The target is a DinB family protein from Alishewanella.

Target sequence: MLDKILEQNRQQLDVIDAILRQVSAADYQKVLALPGEPSVGKHVRHVLGHYQQLQQGLQTGMLDYRQRERQQLIETNPLAALGLLQQQLDWLATLAGCEAIPIFHYQCAEGKGHSCLLRELDFVASHTVHHLAILQIVLLQLGYQLPAEAGVHSSTLEYRRCAP

Starting nanobody, numbered sequentially along the chain: QVQLVESGGGSAQPGGSLRLSCAVSGSIFIPISLGWFRQAPGKQRELVARIISYLRKINYADSVKGRFTISRDNGWNTVYLQSNSLKPEDSAVYYCNVEAFLEGDEDLRDYWGQGTQVTVSS

All structures and binding effects here are computed estimates that still await experimental testing.

The first mutant is Arg56Lys/Phe101Met. The binder's Arg56, in CDR2, hydrogen-bonds to the target's Gln86, while Phe101, in CDR3, rests against Leu73, Leu79 and Ala80. The predicted verdict for binding is severe impairment. The mutant cannot be placed reliably on the target. Lysine keeps the charge but offers fewer hydrogen-bond donors, and methionine trades a rigid ring for a flexible chain; either could matter.

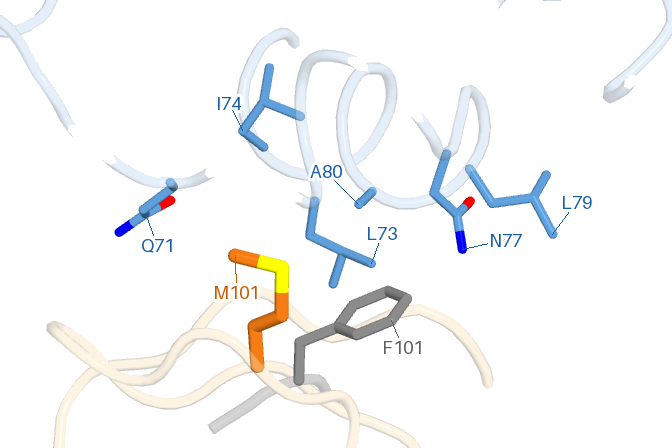
Phe101Met is shown with the old side chain in gray, the new one in orange and target residues, including Leu73, Leu79 and Ala80, in blue. Throughout, dashed lines are the polar contacts of just the one model drawn; the discussion ignores those that don't recur across predictions.

Phe29Val/Ile30Thr/Arg56Ser/Glu106Leu also builds on the starting design. In CDR1, Phe29 contacts the target's Gln71 and Leu73, and Ile30 covers Ala80, Gly83 and Leu84. Arg56 bonds to Gln86, and CDR3's Glu106 grazes Gln72, Leu73 and Asn77. This mutant's predicted affinity sinks far below the running best. No dependable binding mode emerges, perhaps because the smaller CDR1 side chains cover less nonpolar surface or because serine cannot reach as far as arginine.

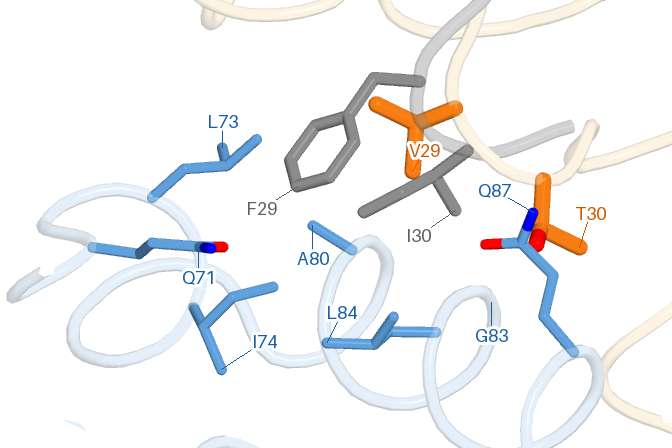
Ile30Thr and Phe29Val are overlaid on the earlier design's pose, near target Leu73, Ala80 and Leu84.

Pro31Ile/Phe101Tyr changes a CDR1 proline lying against the target's Gln87 and the ring beside Leu73, Leu79 and Ala80. If you make these substitutions, predicted binding goes up, and this mutant becomes the running best. Ile31 forms a backbone hydrogen bond with Gln87, plausibly because replacing proline frees a backbone NH. Tyr101 leaves Leu79 but keeps Leu73 and Ala80, and gains a hydrogen bond to Asn77 in a target loop. Either new bond could contribute.

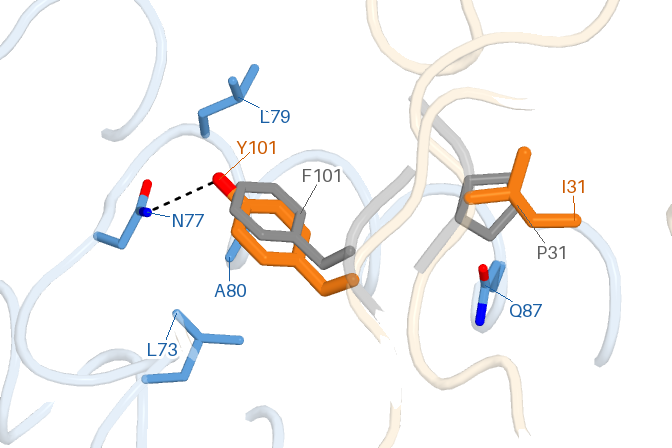
Phe101Tyr and Pro31Ile are shown with target Leu73, Asn77, Ala80 and Gln87.

Ile31Phe/Tyr54Met/Leu55Ile/Arg56Trp alters Ile31, bonded to the target's Gln87, and a stretch of CDR2. There, Tyr54 lies against Leu79 and Leu82 and shares a backbone hydrogen bond with Arg21, Leu55 brushes Arg21, and Arg56 bonds to Gln86. Computationally, this binder compares very unfavorably with the running best. Its position on the target is uncertain, so blame is hard to assign, though bulky rings may suit the polar surroundings of positions 31 and 56 poorly.

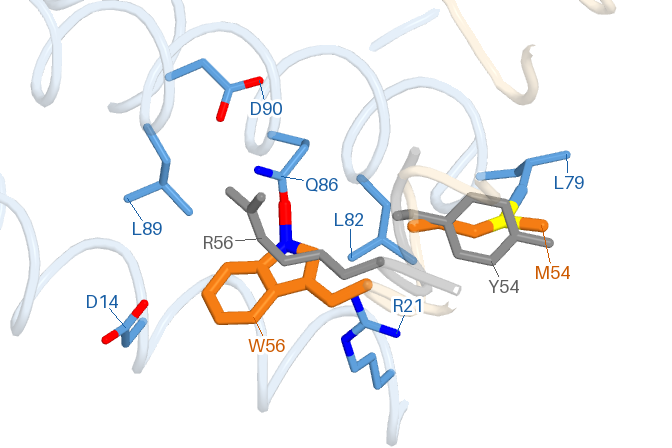
Tyr54Met and Arg56Trp are shown with target Arg21, Leu79, Leu82 and Gln86.

Ile30Val/Ile32Leu reshapes CDR1 where it meets a target helix, Ile30 at Ala80, Gly83 and Leu84, and Ile32 at Leu79. The predicted verdict is improvement, and both substitutions are carried forward. Val30 keeps Gly83 and Leu84, while Leu32 only skims Leu79 and Gly83. The binder's framework Trp76 gains contact with Gln87, and Phe29 loses a backbone hydrogen bond to it. These contacts do not clearly explain the gain, although the loop may sit more comfortably.

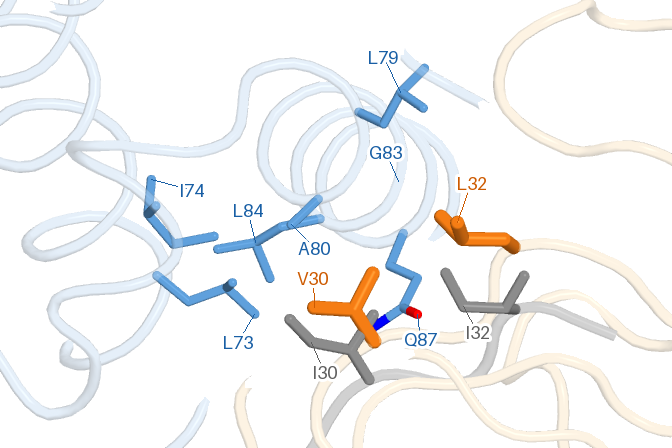
Ile30Val and Ile32Leu are shown with target Leu79, Ala80, Gly83 and Leu84.

In Phe29Thr/Tyr54Trp/Glu103Gln/Glu106Met, the outgoing Phe29 now spans the target's Leu73, Ile74 and Leu84, and Tyr54 meets Arg21, Leu79 and Leu82. In CDR3, Glu103 forms a salt bridge with Arg70, and Glu106 grazes Leu73. Predicted affinity falls well below the running best. Trp54 preserves the tyrosine's contacts, Gln103 hydrogen-bonds to Glu69 instead of pairing with Arg70, and Met106 settles against Gln72 and Leu73. Thr29 reaches only Leu73, making lost hydrophobic coverage a plausible cause.

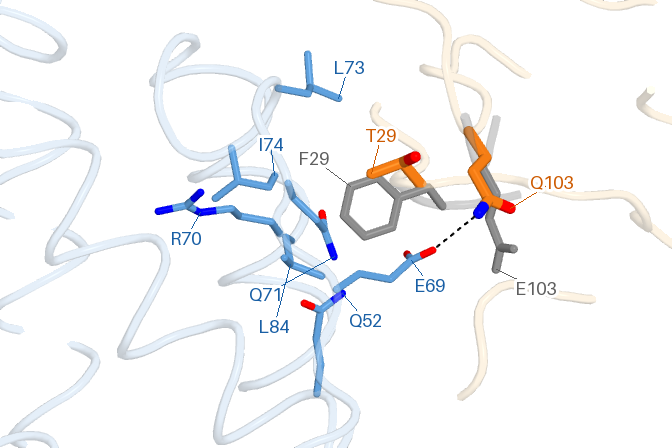
Phe29Thr and Glu103Gln are shown with target Glu69, Arg70, Leu73, Ile74 and Leu84.

Tyr54Ile/Arg56Phe replaces the ring over the target's Leu79 and Leu82, along with an arginine that here bonds to Gln86, forms a salt bridge with Asp17 and sits near the like-charged Arg21. If you make this pair, predicted binding drops steeply. No trustworthy complex results. Phenylalanine can supply neither polar interaction, and branched isoleucine may fit the leucines less well than a flat ring.

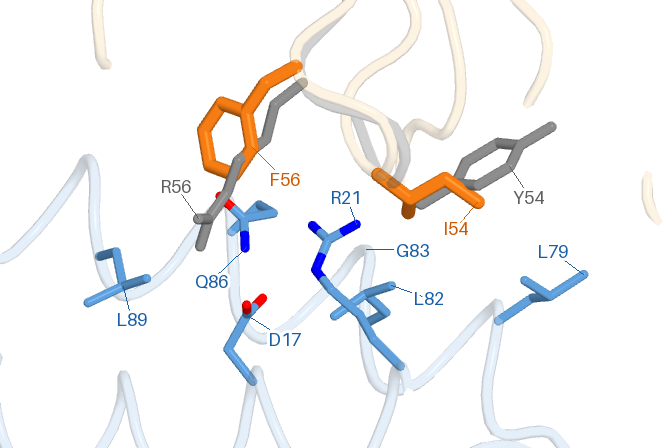
Tyr54Ile and Arg56Phe are shown with target Asp17, Arg21, Leu79, Leu82 and Gln86.

Leu32His/Tyr101Phe changes the leucine skimming the target's Leu79 and Gly83 and the tyrosine touching Leu73, Ala80 and Asn77. In the model, this binder fares much worse than the running best. His32 makes no lasting contact, and the binder's Trp76 parts from Gln87. Phe101 retains the nonpolar contacts but loses the Asn77 bond. The hydroxyl therefore looks useful, though a polar histidine beside Leu79 may also be costly.

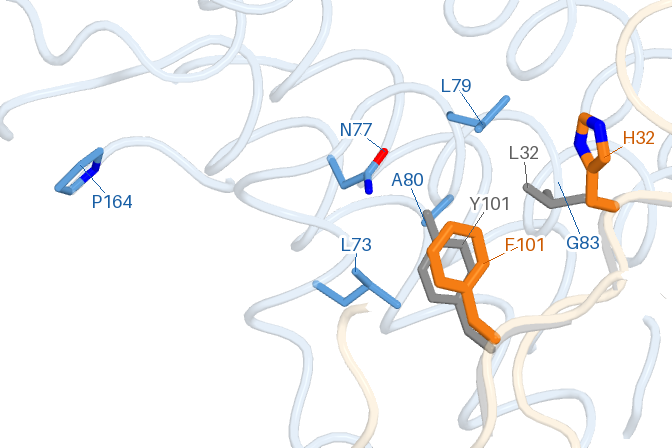
Tyr101Phe and Leu32His are shown with target Leu73, Asn77, Leu79, Ala80 and Gly83.

Tyr54Phe/Arg56Ser/Tyr101Arg/Gly104Ser replaces the tyrosines at the target's Leu79/Leu82 and Leu73/Asn77/Ala80 patches, the arginine at Asp17 and Gln86, and a CDR3 glycine with no stable contact. The computed verdict is heavy impairment. The binding geometry is unresolved. Putting a charge against the nonpolar Leu73 and Ala80 is one suspect, and shortening residue 56 is another.

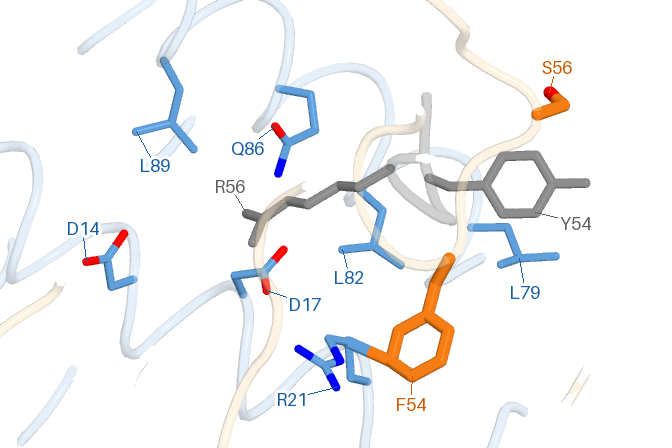
Tyr54Phe and Arg56Ser are shown with target Asp17, Arg21, Leu79, Leu82 and Gln86.

Phe29Trp/Tyr54Asp exchanges the rings that cover the target's Leu73, Ile74 and Leu84 and its Leu79 and Leu82, respectively. This mutant's modelled affinity lands far beneath the running best. It finds no convincing placement. Tryptophan may be too large for its spot, and aspartate would be expensive to bury against leucines, even with Arg21 nearby.

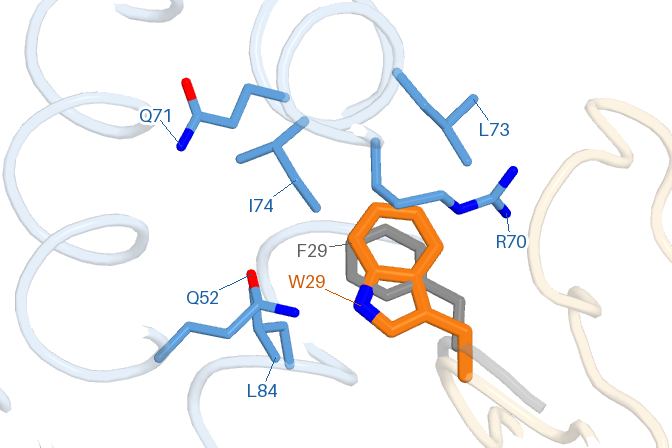
Phe29Trp is shown with target Leu73, Ile74 and Leu84.

Tyr54Trp/Arg56Tyr alters the CDR2 residues that meet the target's Arg21, Leu79 and Leu82 and its Asp17 and Gln86. If you make these substitutions, expected binding goes down sharply. Trp54 keeps the backbone bond and Leu79 but loses Leu82. Tyr56 merely brushes Gln86, with no salt bridge to Asp17. Poorer fit and lost charge pairing may both contribute.

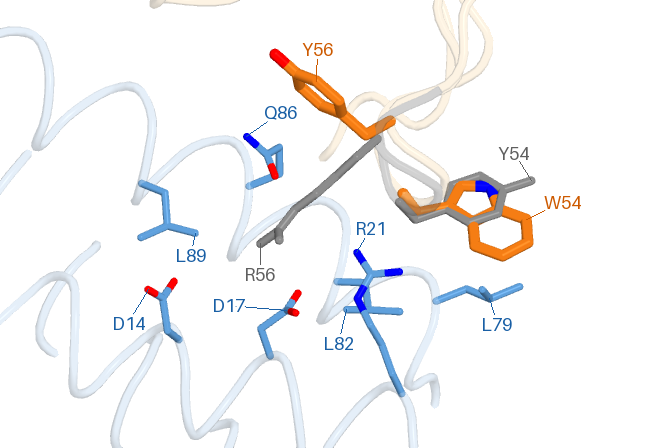
Arg56Tyr and Tyr54Trp are shown with target Asp17, Arg21, Leu79, Leu82 and Gln86.

Ile31Thr/Ser53Pro changes the residue bonded to the target's Gln87 and a CDR2 serine resting on Gln86. Computationally, this binder performs comparably to the running best, which stays in place. Thr31 keeps the backbone bond, suggesting that this interaction does not require isoleucine, and Pro53 still contacts Gln86. The binder's Arg56 loses its Gln86 bond, perhaps offset by Trp76 settling against Gln86 and Asp90.

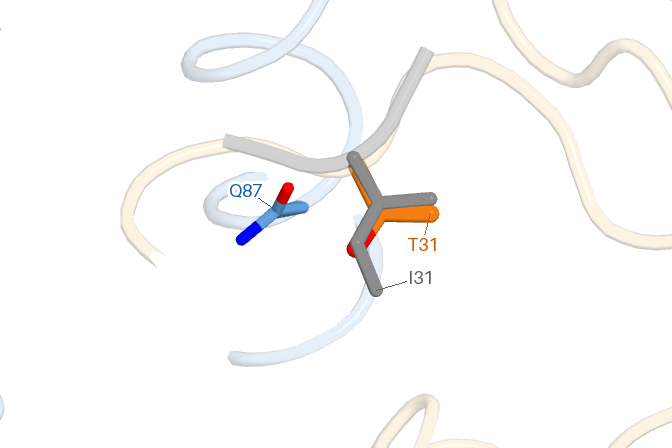
Ile31Thr is shown with target Gln87.

Arg56Asp/Gly104Thr reverses the charge facing the target's Asp17 and Gln86 and replaces a glycine that has no regular partner. The predicted verdict is major impairment. Neither new residue holds a contact, and the binder's Ser53 slips off Gln86. A short acidic side chain cannot pair with Asp17 and may be repelled by it, though threonine could also strain CDR3.

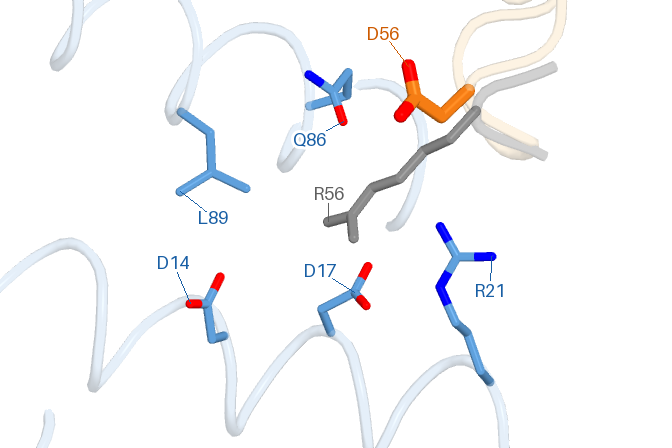
Arg56Asp is shown with target Asp17, Arg21 and Gln86.

Leu32Phe/Tyr54Phe changes neighbors at the target's Leu79, with Leu32 also skimming Gly83 and Tyr54 also meeting Leu82 and Arg21. Predicted affinity sinks far below the running best. No reliable arrangement is found. The added ring at 32 may crowd the helix, or position 54 may need some polarity.

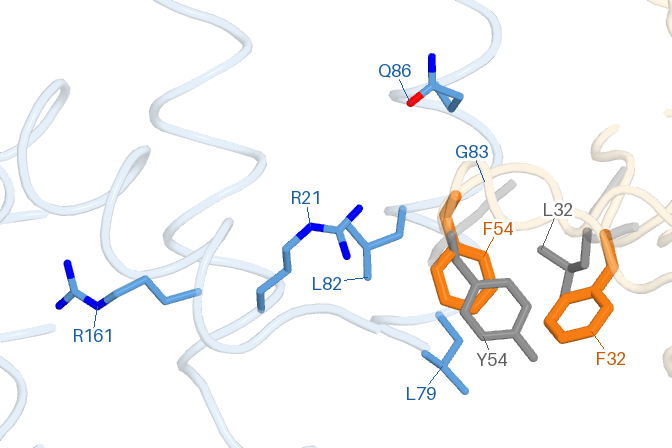
Tyr54Phe and Leu32Phe are shown with target Arg21, Leu79, Leu82 and Gly83.

In Ser53Pro/Tyr54His/Glu103Leu/Asp107Lys, the outgoing Ser53 touches the target's Gln86, Tyr54 meets Arg21, Leu79 and Leu82, Glu103 pairs with Arg70, and CDR3's Asp107 has no lasting partner. If you make these substitutions, predicted binding rises, giving a new running best. His54 keeps the tyrosine's contacts with a smaller polar ring. Pro53 grazes Gln86, Leu103 gives up the salt bridge and brushes Glu69 and Gln71, and Lys107 stays unengaged.

Elsewhere, the binder's Phe29 regains its backbone bond to Gln87, Val30 reaches Ala80 and Trp76 reaches Gln86, while Arg56 loses its Gln86 bond. Better overall seating may explain the gain, but no single substitution can take the credit.

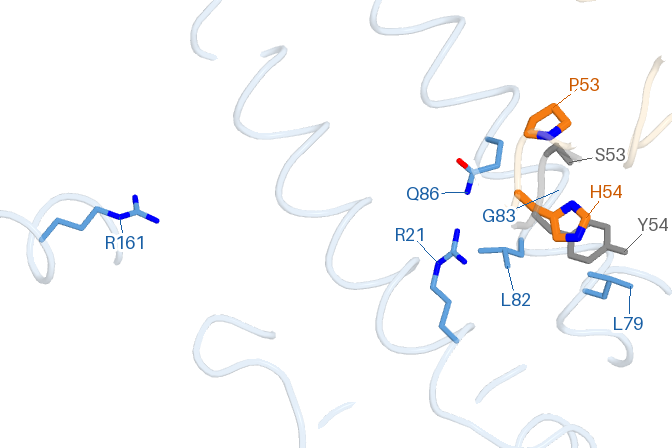
Tyr54His and Ser53Pro are shown with target Arg21, Leu79, Leu82 and Gln86.

Pro53Gln/Asp105Ile replaces the proline grazing the target's Gln86 and a CDR3 aspartate grazing Leu73. Computationally, this binder compares very poorly with the running best. Gln53 lies against Gln86 while the binder's Trp76 loses that contact, and Ile105 remains marginal at Leu73. The longer glutamine may displace the tryptophan, although such modest changes do not fully explain so large a drop.

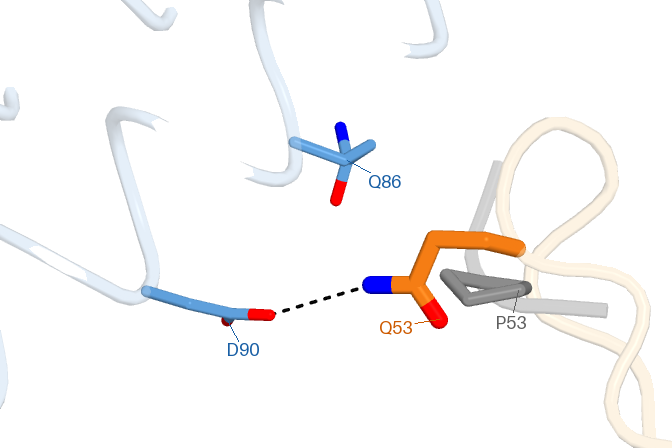
Pro53Gln is shown with target Gln86 and Asp90.

The best design overall carries Ile30Val/Pro31Ile/Ile32Leu/Ser53Pro/Tyr54His/Phe101Tyr/Glu103Leu/Asp107Lys. It is predicted to bind far better than the starting nanobody, with a confidently modelled interface.

Final sequence: QVQLVESGGGSAQPGGSLRLSCAVSGSIFVILSLGWFRQAPGKQRELVARIIPHLRKINYADSVKGRFTISRDNGWNTVYLQSNSLKPEDSAVYYCNVEAYLLGDEKLRDYWGQGTQVTVSS

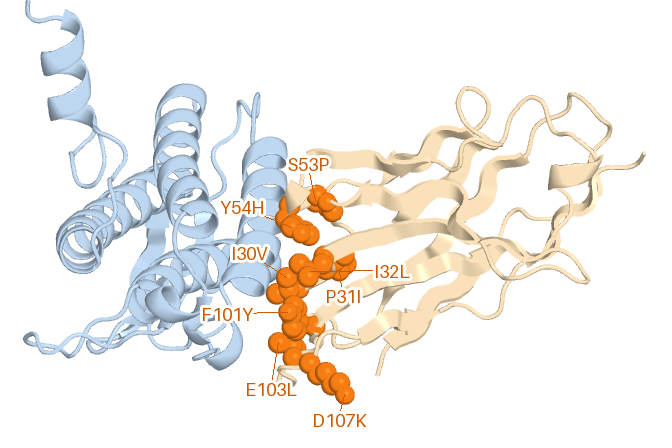
The whole final complex is shown with the target in pale blue, the binder in pale orange and side chains that differ from the start as orange spheres.

The predictions favor a binder that covers this target's nonpolar surface with closely fitted side chains. That means Phe29 against the target's Leu73, Ile74 and Leu84, and modest aliphatic residues at 30 and 32 along the helix from Leu79 to Leu84. Around this core, they favor a backbone bond from residue 31 to Gln87, a compact serine or proline at 53, histidine or tyrosine at 54 over Leu79 and Leu82, and Tyr101 bonded to Asn77. The unchanged framework also takes part, with Arg72 and Trp76 engaging the target's Asp90, and Asn74 touching Thr94.

The binder's Arg56 is safest kept. Every mutant replacing it fares much worse in the predictions, although its final contacts do not explain why. Its bond to Gln86 and the salt bridge from Glu103 to Arg70 both appear dispensable. The predictions argue against resizing residue 29, placing rings at 32 or putting charges against the target's leucines. Because substitutions always come in groups, each of these preferences remains an inference.